# Side-chain swaps in a minibinder against NADPH:quinone oxidoreductase 2

The starting design is a 72-residue minibinder: ELYPYPGKPEEVDMEEVLRRNPELRRDIEDIFERLRELGMGPISRVQQYPIPGSKAYLYVFIIKPLPKSSNQ

Its target is NADPH:quinone oxidoreductase 2 from Algibacter lectus, possibly a single domain of it: MCKILKYNINMKIAVTSANGKLGSTIVENLIELVGKEHVIGIARSPEKAKHLGIEIRKGDYNSREEFDAALQGIDVVMLLSGMDEPDKRIQQHRNVIDAAVSNGVKKIVYTSIVGDEKNTAFSL

The two are predicted to dock like this:
């Protein structure tokens, strides 16, 4: 089972909405698992995410062009669900997905928080 | 295997997740439609993580390109 023995040292993982609560939690967990040099945060306002101690790139879900630039050299993108109303959110996610595929991203991971009514306001 | 969130995830069936959480269906179906249009493969796995101190779950949908032949 050789796959558990070795990790690609050049792999880059991008986390969208990195300055949010879920995004920062995922970033911190990934840093612990793979090291900070493998993790890149993407935030609409990068200055708000600088405390994470990793490279932060600018990316507004509404700007396909910003994500085209932000996803250069990325192997895996962690796409966090947007917070806007469904019609806007769907287009926002398409912007990121289109940019990821255009940049040759190998893997897309979509995340969403869902629970009972009190806890779903964030997710949807 | 990367586990993006703290804790141990449970593997879950995507249709069961969407049945239990119908508000996700529109988003998930659009993402898969777009990925299919772009030549990316279907979802390979869905994981759920409990969120500490909450009844909510984090759902993680892992999408990989369709496998290519090793002869290409």
């Amino acid at each position: 089972m050789c796959k558990i023995l070795k990790y690609n040292i050049n792999m880059k993982i991008a986390v969208t909405s990195a300055n949010g609560k879920l995004g920062s939690t995922i970033v911190e967990n990934l840093i612990e698992l793979v090291g900070k040099e493998h993790v890149i945060g993407i935030a609409r306002s990068p200055e708000k995410a600088k405390h994470l101690g990793i490279e932060i790139r600018k990316g507004d879900y509404n700007s396909r062009e910003e994500f085209d630039a932000a996803l250069q050299g990325i192997d895996v993108v962690m796409l966090l669900s947007g917070m806007d109303e469904p019609d806007k959110r769907i287009q926002q996610h398409r912007n990121v997905i289109d940019a990821a595929v255009s940049n040759g991203v190998k893997k897309i991971v979509y995340t969403s928080i869902v629970g009972d009514e009190k806890n779903t306001a964030f997710s949807l | 295997e990367l586990y993006p969130y703290p804790g141990k995830p449970e593997e879950v069936d995507m249709e069961e997740v969407l049945r239990r959480n119908p508000e996700l269906r529109r988003d998930i179906e659009d993402i898969f439609e777009r990925l299919r249009e772009l030549g990316m493969g279907p979802i390979s796995r869905v994981q759920q993580y409990p969120i500490p101190g909450s009844k909510a779950y984090l759902y993680v949908f892992i999408i990989k390109p369709l496998p290519k032949s090793s002869n290409q």

The binder's second strand, from Tyr57 to Ile63, pairs through backbone hydrogen bonds with the target strand spanning Ile108 to Val114. Its second helix lies along the target helix bearing Arg89, Arg94, Ile97 and Asp98, while its N-terminal loop rests against target Leu22, Thr25 and Asn29.

All structures and binding outcomes here are computed predictions, not measurements. Each trial is built on and compared with the reference, the best design so far, and its swaps carry forward only if it becomes the new reference.

## Trial 1: F61A

Q: If we make F61A, do we lose predicted affinity?

A: Yes, it falls sharply. Binder Phe61 both hydrogen-bonds to target Tyr110 through its backbone and packs against it. Alanine keeps the bond but loses the packing, suggesting that strand pairing needs side-chain support here.

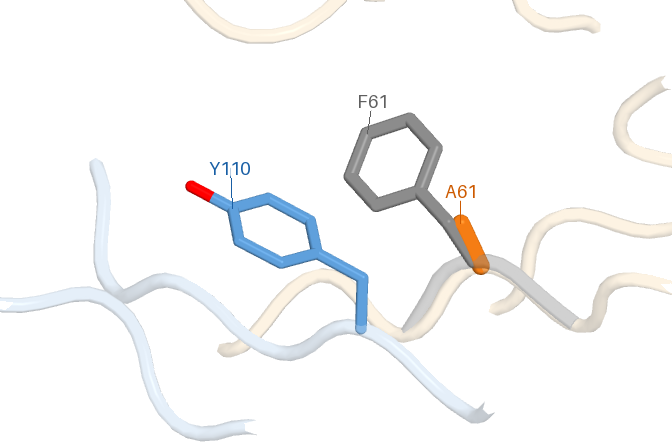
F61A beside target Tyr110, with the old side chain gray, the new one orange and the target blue. Throughout, dashed lines are the polar contacts of just the one model drawn; the text goes by what most predictions agree on, which may be fewer bonds.

## Trial 2: L38K and I51V

Q: Does the L38K, I51V variant hold the target more tightly?

A: Seemingly not; its predicted grip stays similar, and the reference stands. On the binder helix, Lys38 preserves leucine's contacts with target Asp98 and Val101 and adds a salt bridge to Asp98. The shorter loop residue Val51 loses target Ile113. Gain and loss may cancel, or both may matter little.

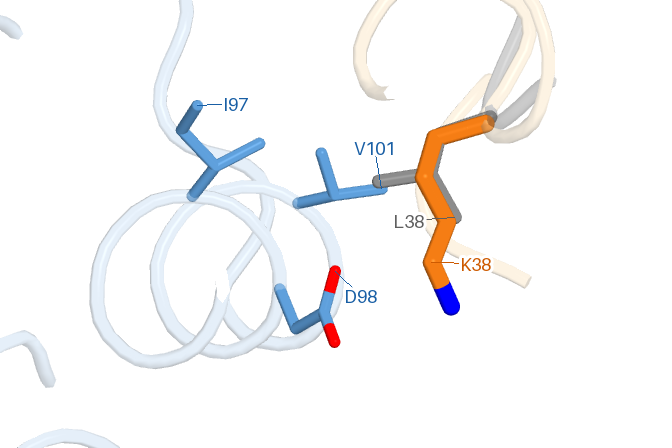
L38K with target Ile97, Asp98 and Val101.

## Trial 3: S54A and L58E

Q: Do S54A and L58E make the association less stable?

A: Yes, the modelled association weakens. Binder loop position 54 has no lasting contact either way. On the strand, Leu58 lies against target Leu22 and Ser112, whereas Glu58 meets target Ile113 instead. A carboxylate probably suits this largely nonpolar patch poorly, though neither swap is tested alone.

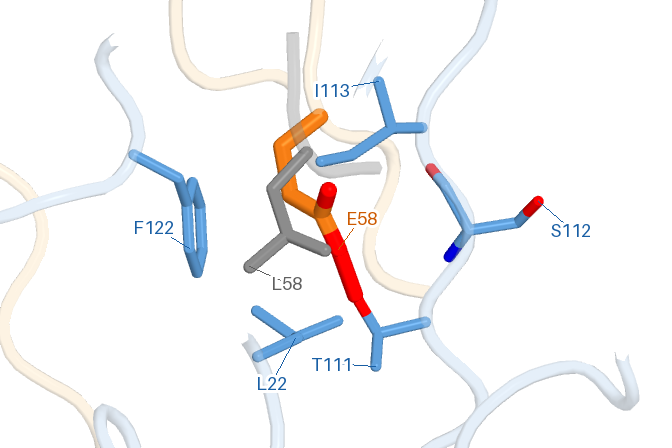
L58E with target Leu22, Thr111, Ser112, Ile113 and Phe122.

## Trial 4: I28V and R34Q

Q: Give a verdict on I28V with R34Q: tighter, looser or the same binding?

A: Looser, by prediction. In the binder helix, Val28 hardly reaches target Tyr110, which isoleucine contacts. Gln34 removes a like-charge encounter with target Arg94 and hydrogen-bonds to its backbone, but trades the salt bridge to target Asp98 for a hydrogen bond. Either the lost packing or the lost charge pair could be responsible.

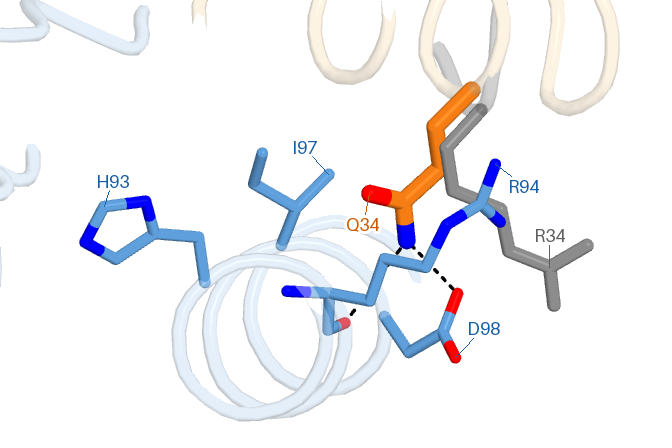
R34Q with target His93, Arg94, Ile97 and Asp98.

## Trial 5: P6A and K55G

Q: If we make P6A and K55G, do we lose affinity?

A: Yes, predicted affinity falls. Binder Pro6 rests on target Thr25 and Asn29, and alanine holds neither. Binder position 55 only grazes the target before and after. Removing proline and adding glycine may also make these loops more flexible and costlier to order.

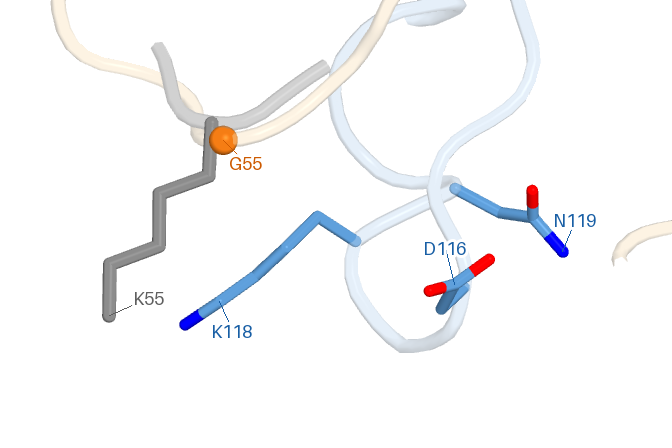
K55G with target Asp116, Lys118 and Asn119.

## Trial 6: Y5H and I62Y

Q: Does the Y5H, I62Y variant hold on more tightly?

A: Seemingly not; its modelled grip loosens. Binder His5 gives up tyrosine's contacts with target Leu22 and Thr25, and the loop loses its hydrogen bonds to target Asn29. On the strand, Tyr62 meets target Val109 as isoleucine does. The loop therefore looks the likelier cause, although the swaps are not separated.

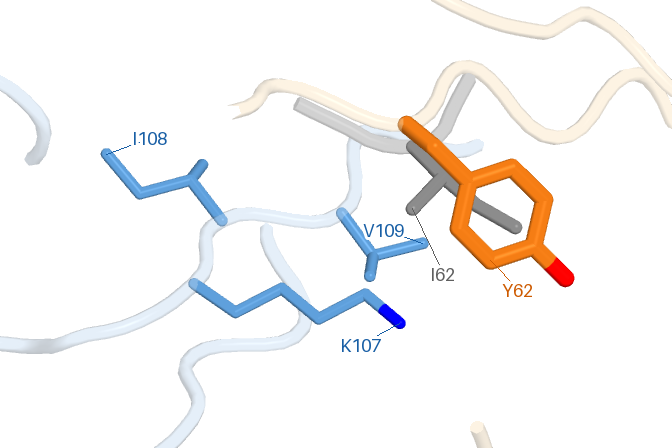
I62Y with target Lys107, Ile108 and Val109.

## Trial 7: E23N and Y59R

Q: Do E23N and Y59R destabilize the association?

A: Yes, it is predicted to be far less stable. Binder helix position 23 loses only a glancing contact with target Val114. Strand residue Arg59 retains tyrosine's backbone bond to target Ser112 and its packing on Val114, while binder Asn21 slips off that valine. An aromatic ring may cover this spot better, but the contacts do not explain so large a drop.

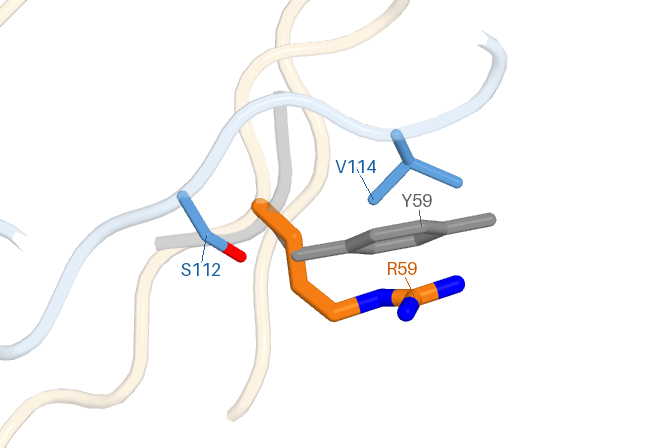
Y59R with target Ser112 and Val114.

## Trial 8: I28Q and R34K

Q: What is the verdict on I28Q with R34K: tighter, looser or the same?

A: Much looser, as computed. In the reference, binder Ile28 touches target Tyr110 and binder Arg34 pairs with target Asp98. The variant cannot be placed reliably, so its contacts are unknown. Since lysine keeps the positive charge, polar glutamine at a hydrophobic helix position is a plausible but unproven cause.

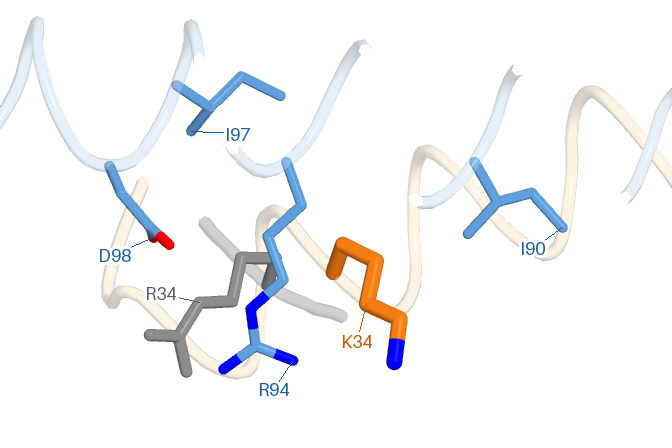
R34K with target Ile90, Arg94, Ile97 and Asp98.

## Trial 9: Y5F

Q: If we make Y5F, do we lose affinity?

A: No, we gain predicted affinity, and this becomes the reference. Binder Tyr5 lies on target Leu22 and Thr25, whereas Phe5 merely brushes target Asn29. Elsewhere, binder Pro4, Asp27 and Arg34 gain packing on target Leu30, Arg89 and Ile97 respectively, while other loop contacts disappear. Dropping the hydroxyl may let the loop resettle, but the contacts offer no clear explanation.

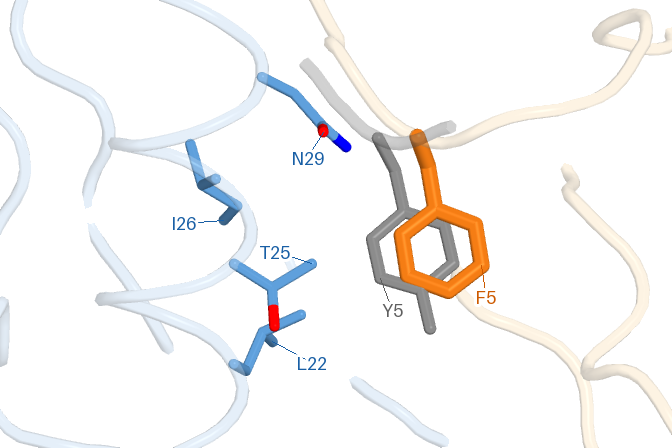
Y5F with target Leu22, Thr25, Ile26 and Asn29.

## Trial 10: P4F and I28M

Q: Does the P4F, I28M variant grip the target more tightly?

A: Seemingly yes; predicted binding improves, and both swaps join Y5F in the reference. Binder Pro4 contacts target Ile26, Asn29, Leu30 and Met78, while Phe4 settles on target Met78 and Val109. Neighboring Tyr3 regains its backbone bond to target Asn29. In the helix, Met28 keeps isoleucine's contact with target Tyr110. Either new side chain might fit its nonpolar surface better, so neither takes sole credit.

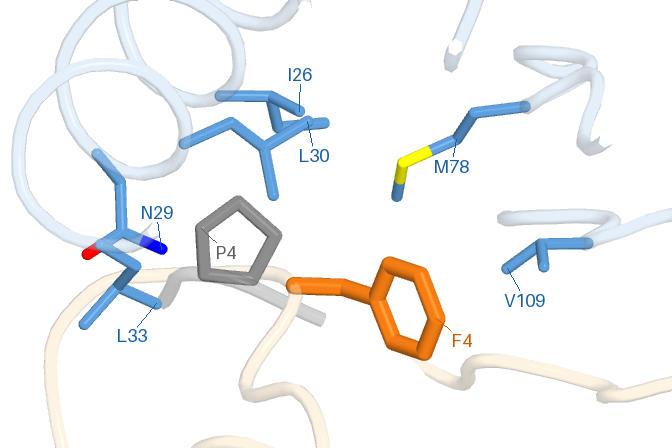
P4F with target Ile26, Asn29, Leu30, Leu33, Met78 and Val109.

## Trial 11: A56H and Y59H

Q: Do A56H and Y59H make the complex less stable?

A: Yes, its computed stability declines. Binder His56 loses alanine's faint loop contacts. His59 gives up target Ser112 and Val114 for a backbone hydrogen bond to target Thr111, and binder Tyr57 no longer pairs with Val114. This end of the strand pairing appears to fray, through either swap or both.

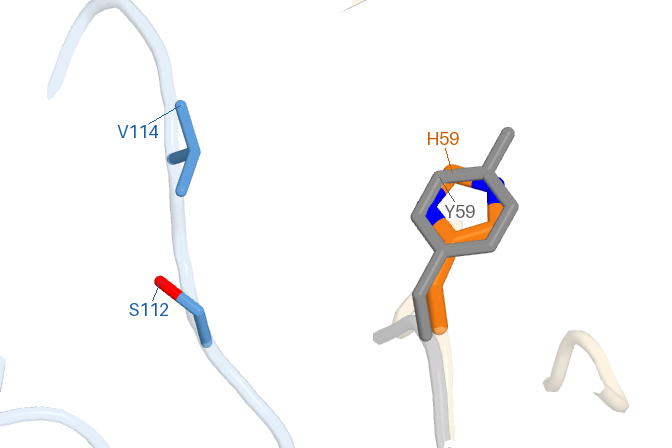
Y59H with target Ser112 and Val114.

## Trial 12: F5R and D27E

Q: Give a verdict on F5R with D27E: tighter, looser or the same?

A: Far looser, by prediction. In this reference, binder Phe5 nestles against target Leu22, Thr25 and Phe122. Arg5 only skims target Asn29, and neighboring loop contacts vanish. Helix residue Glu27 keeps the salt bridge to target Arg89, loses packing there and hydrogen-bonds to target Tyr110. Charge in the loop's nonpolar seat seems the likelier problem, though D27E may contribute.

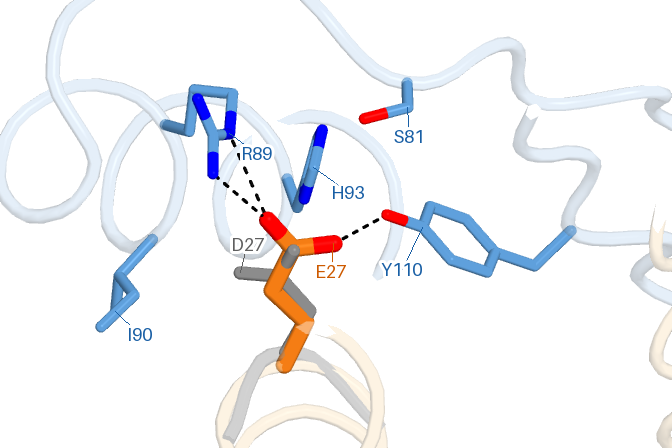
D27E with target Ser81, Arg89, Ile90, His93 and Tyr110.

## Trial 13: F4Y and Y57F

Q: If we make F4Y and Y57F, do we lose affinity?

A: Yes, predicted affinity drops. Binder Tyr4 still touches target Met78 and Val109, and binder Phe57 still pairs with target Val114. Burying a hydroxyl at position 4 could be costly, as could removing one from the strand, but these unchanged contacts cannot settle it.

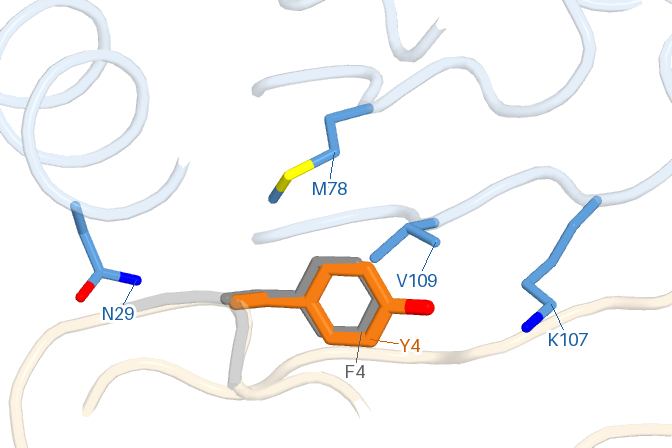
F4Y with target Asn29, Met78, Lys107 and Val109.

## Trial 14: E1W and M40I

Q: Does the E1W, M40I variant hold the target more tightly?

A: Seemingly not; its modelled grip loosens greatly. Binder Trp1 reaches target Lys107, whereas glutamate has no stable partner, and loop residue Ile40 keeps methionine's contact with target Val101. However, binder Glu37 loses a salt bridge to target Arg94, and binder Leu38 leaves target Asp98. Branching at position 40 may disturb the adjoining helix, although the tryptophan could also be responsible.

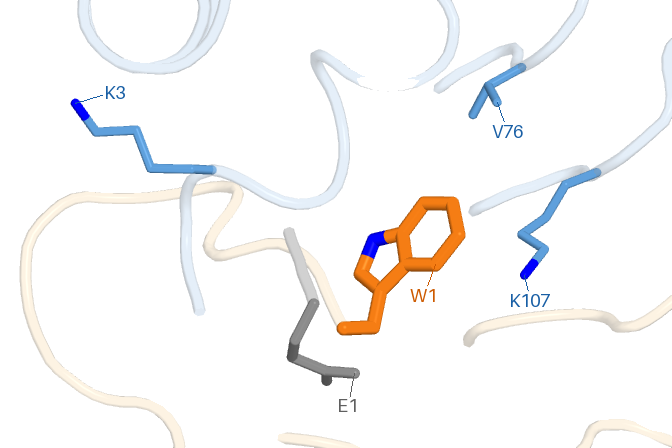
E1W with target Lys3, Val76 and Lys107.

## Trial 15: I31V

Q: Does I31V make the association less stable?

A: Yes, much less stable in the prediction. On the binder helix, Val31 touches target Ile97 and Tyr110 just as isoleucine does, so the partners alone do not explain it. Valine is one carbon smaller and favors helices less, so it may leave a gap or weaken the helix.

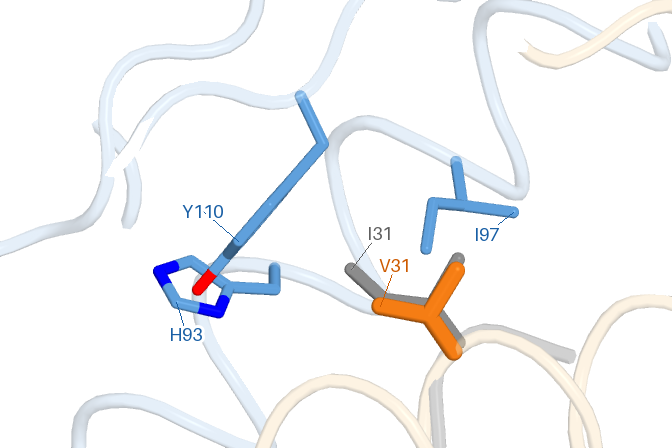
I31V with target His93, Ile97 and Tyr110.

## Trial 16: Y3F

Q: What is the verdict on Y3F: tighter, looser or the same?

A: Looser, as modelled. Binder loop position 3 keeps its backbone hydrogen bond to target Asn29, and binder Arg26 even gains a salt bridge to target Asp87. The contacts leave the cost of removing this hydroxyl unexplained.

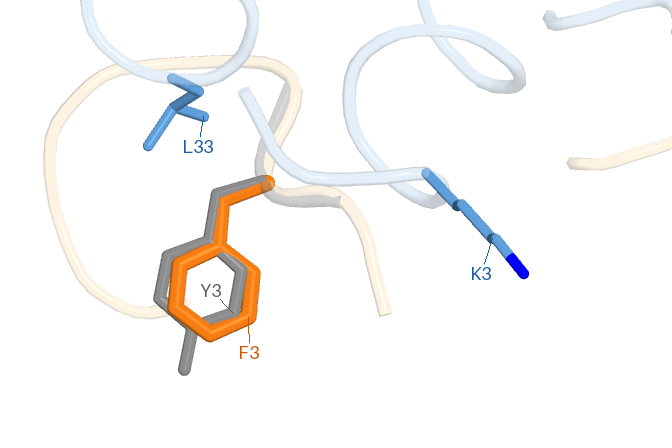
Y3F with target Lys3 and Leu33.

## The resulting design

The best design comes from trial 10 and carries P4F, Y5F and I28M. It is predicted to bind far better than the start, with a confidently modelled interface.

Its sequence is: ELYFFPGKPEEVDMEEVLRRNPELRRDMEDIFERLRELGMGPISRVQQYPIPGSKAYLYVFIIKPLPKSSNQ

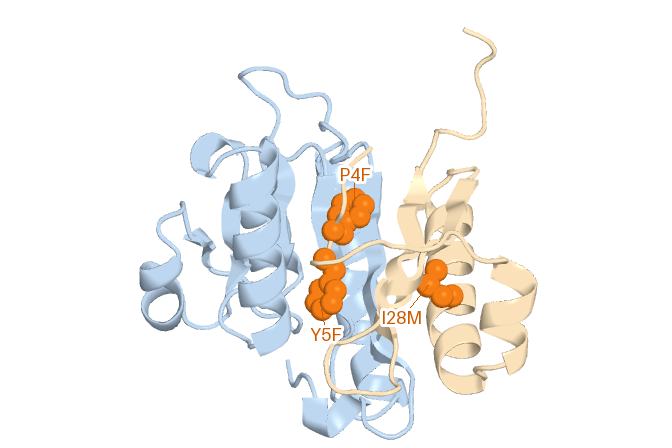
The whole final complex, with the target pale blue, the binder pale orange and the side chains changed by P4F, Y5F and I28M as orange spheres.

## What this target wants

The predictions favor a binder strand paired with target Ile108 to Val114, with substantial hydrophobic side chains around target Tyr110. Single swaps give the clearest evidence, supporting phenylalanine at binder position 61 and isoleucine at helix position 31. Paired swaps suggest keeping binder Leu58, Tyr59 and Met40, methionine or isoleucine at 28, and Arg34 opposite target Asp98. Binder Asp27, Asp30 and Glu37 complement target Arg89 and Arg94, though their individual worth is untested.

In the binder's N-terminal loop, the predictions favor tyrosine at 3 and phenylalanine at 5 and, less certainly, phenylalanine at 4 and proline at 6. They argue against shrinking binder positions 31 or 61 and, more tentatively, against charged or strongly polar replacements at 5, 28, 58 and 59.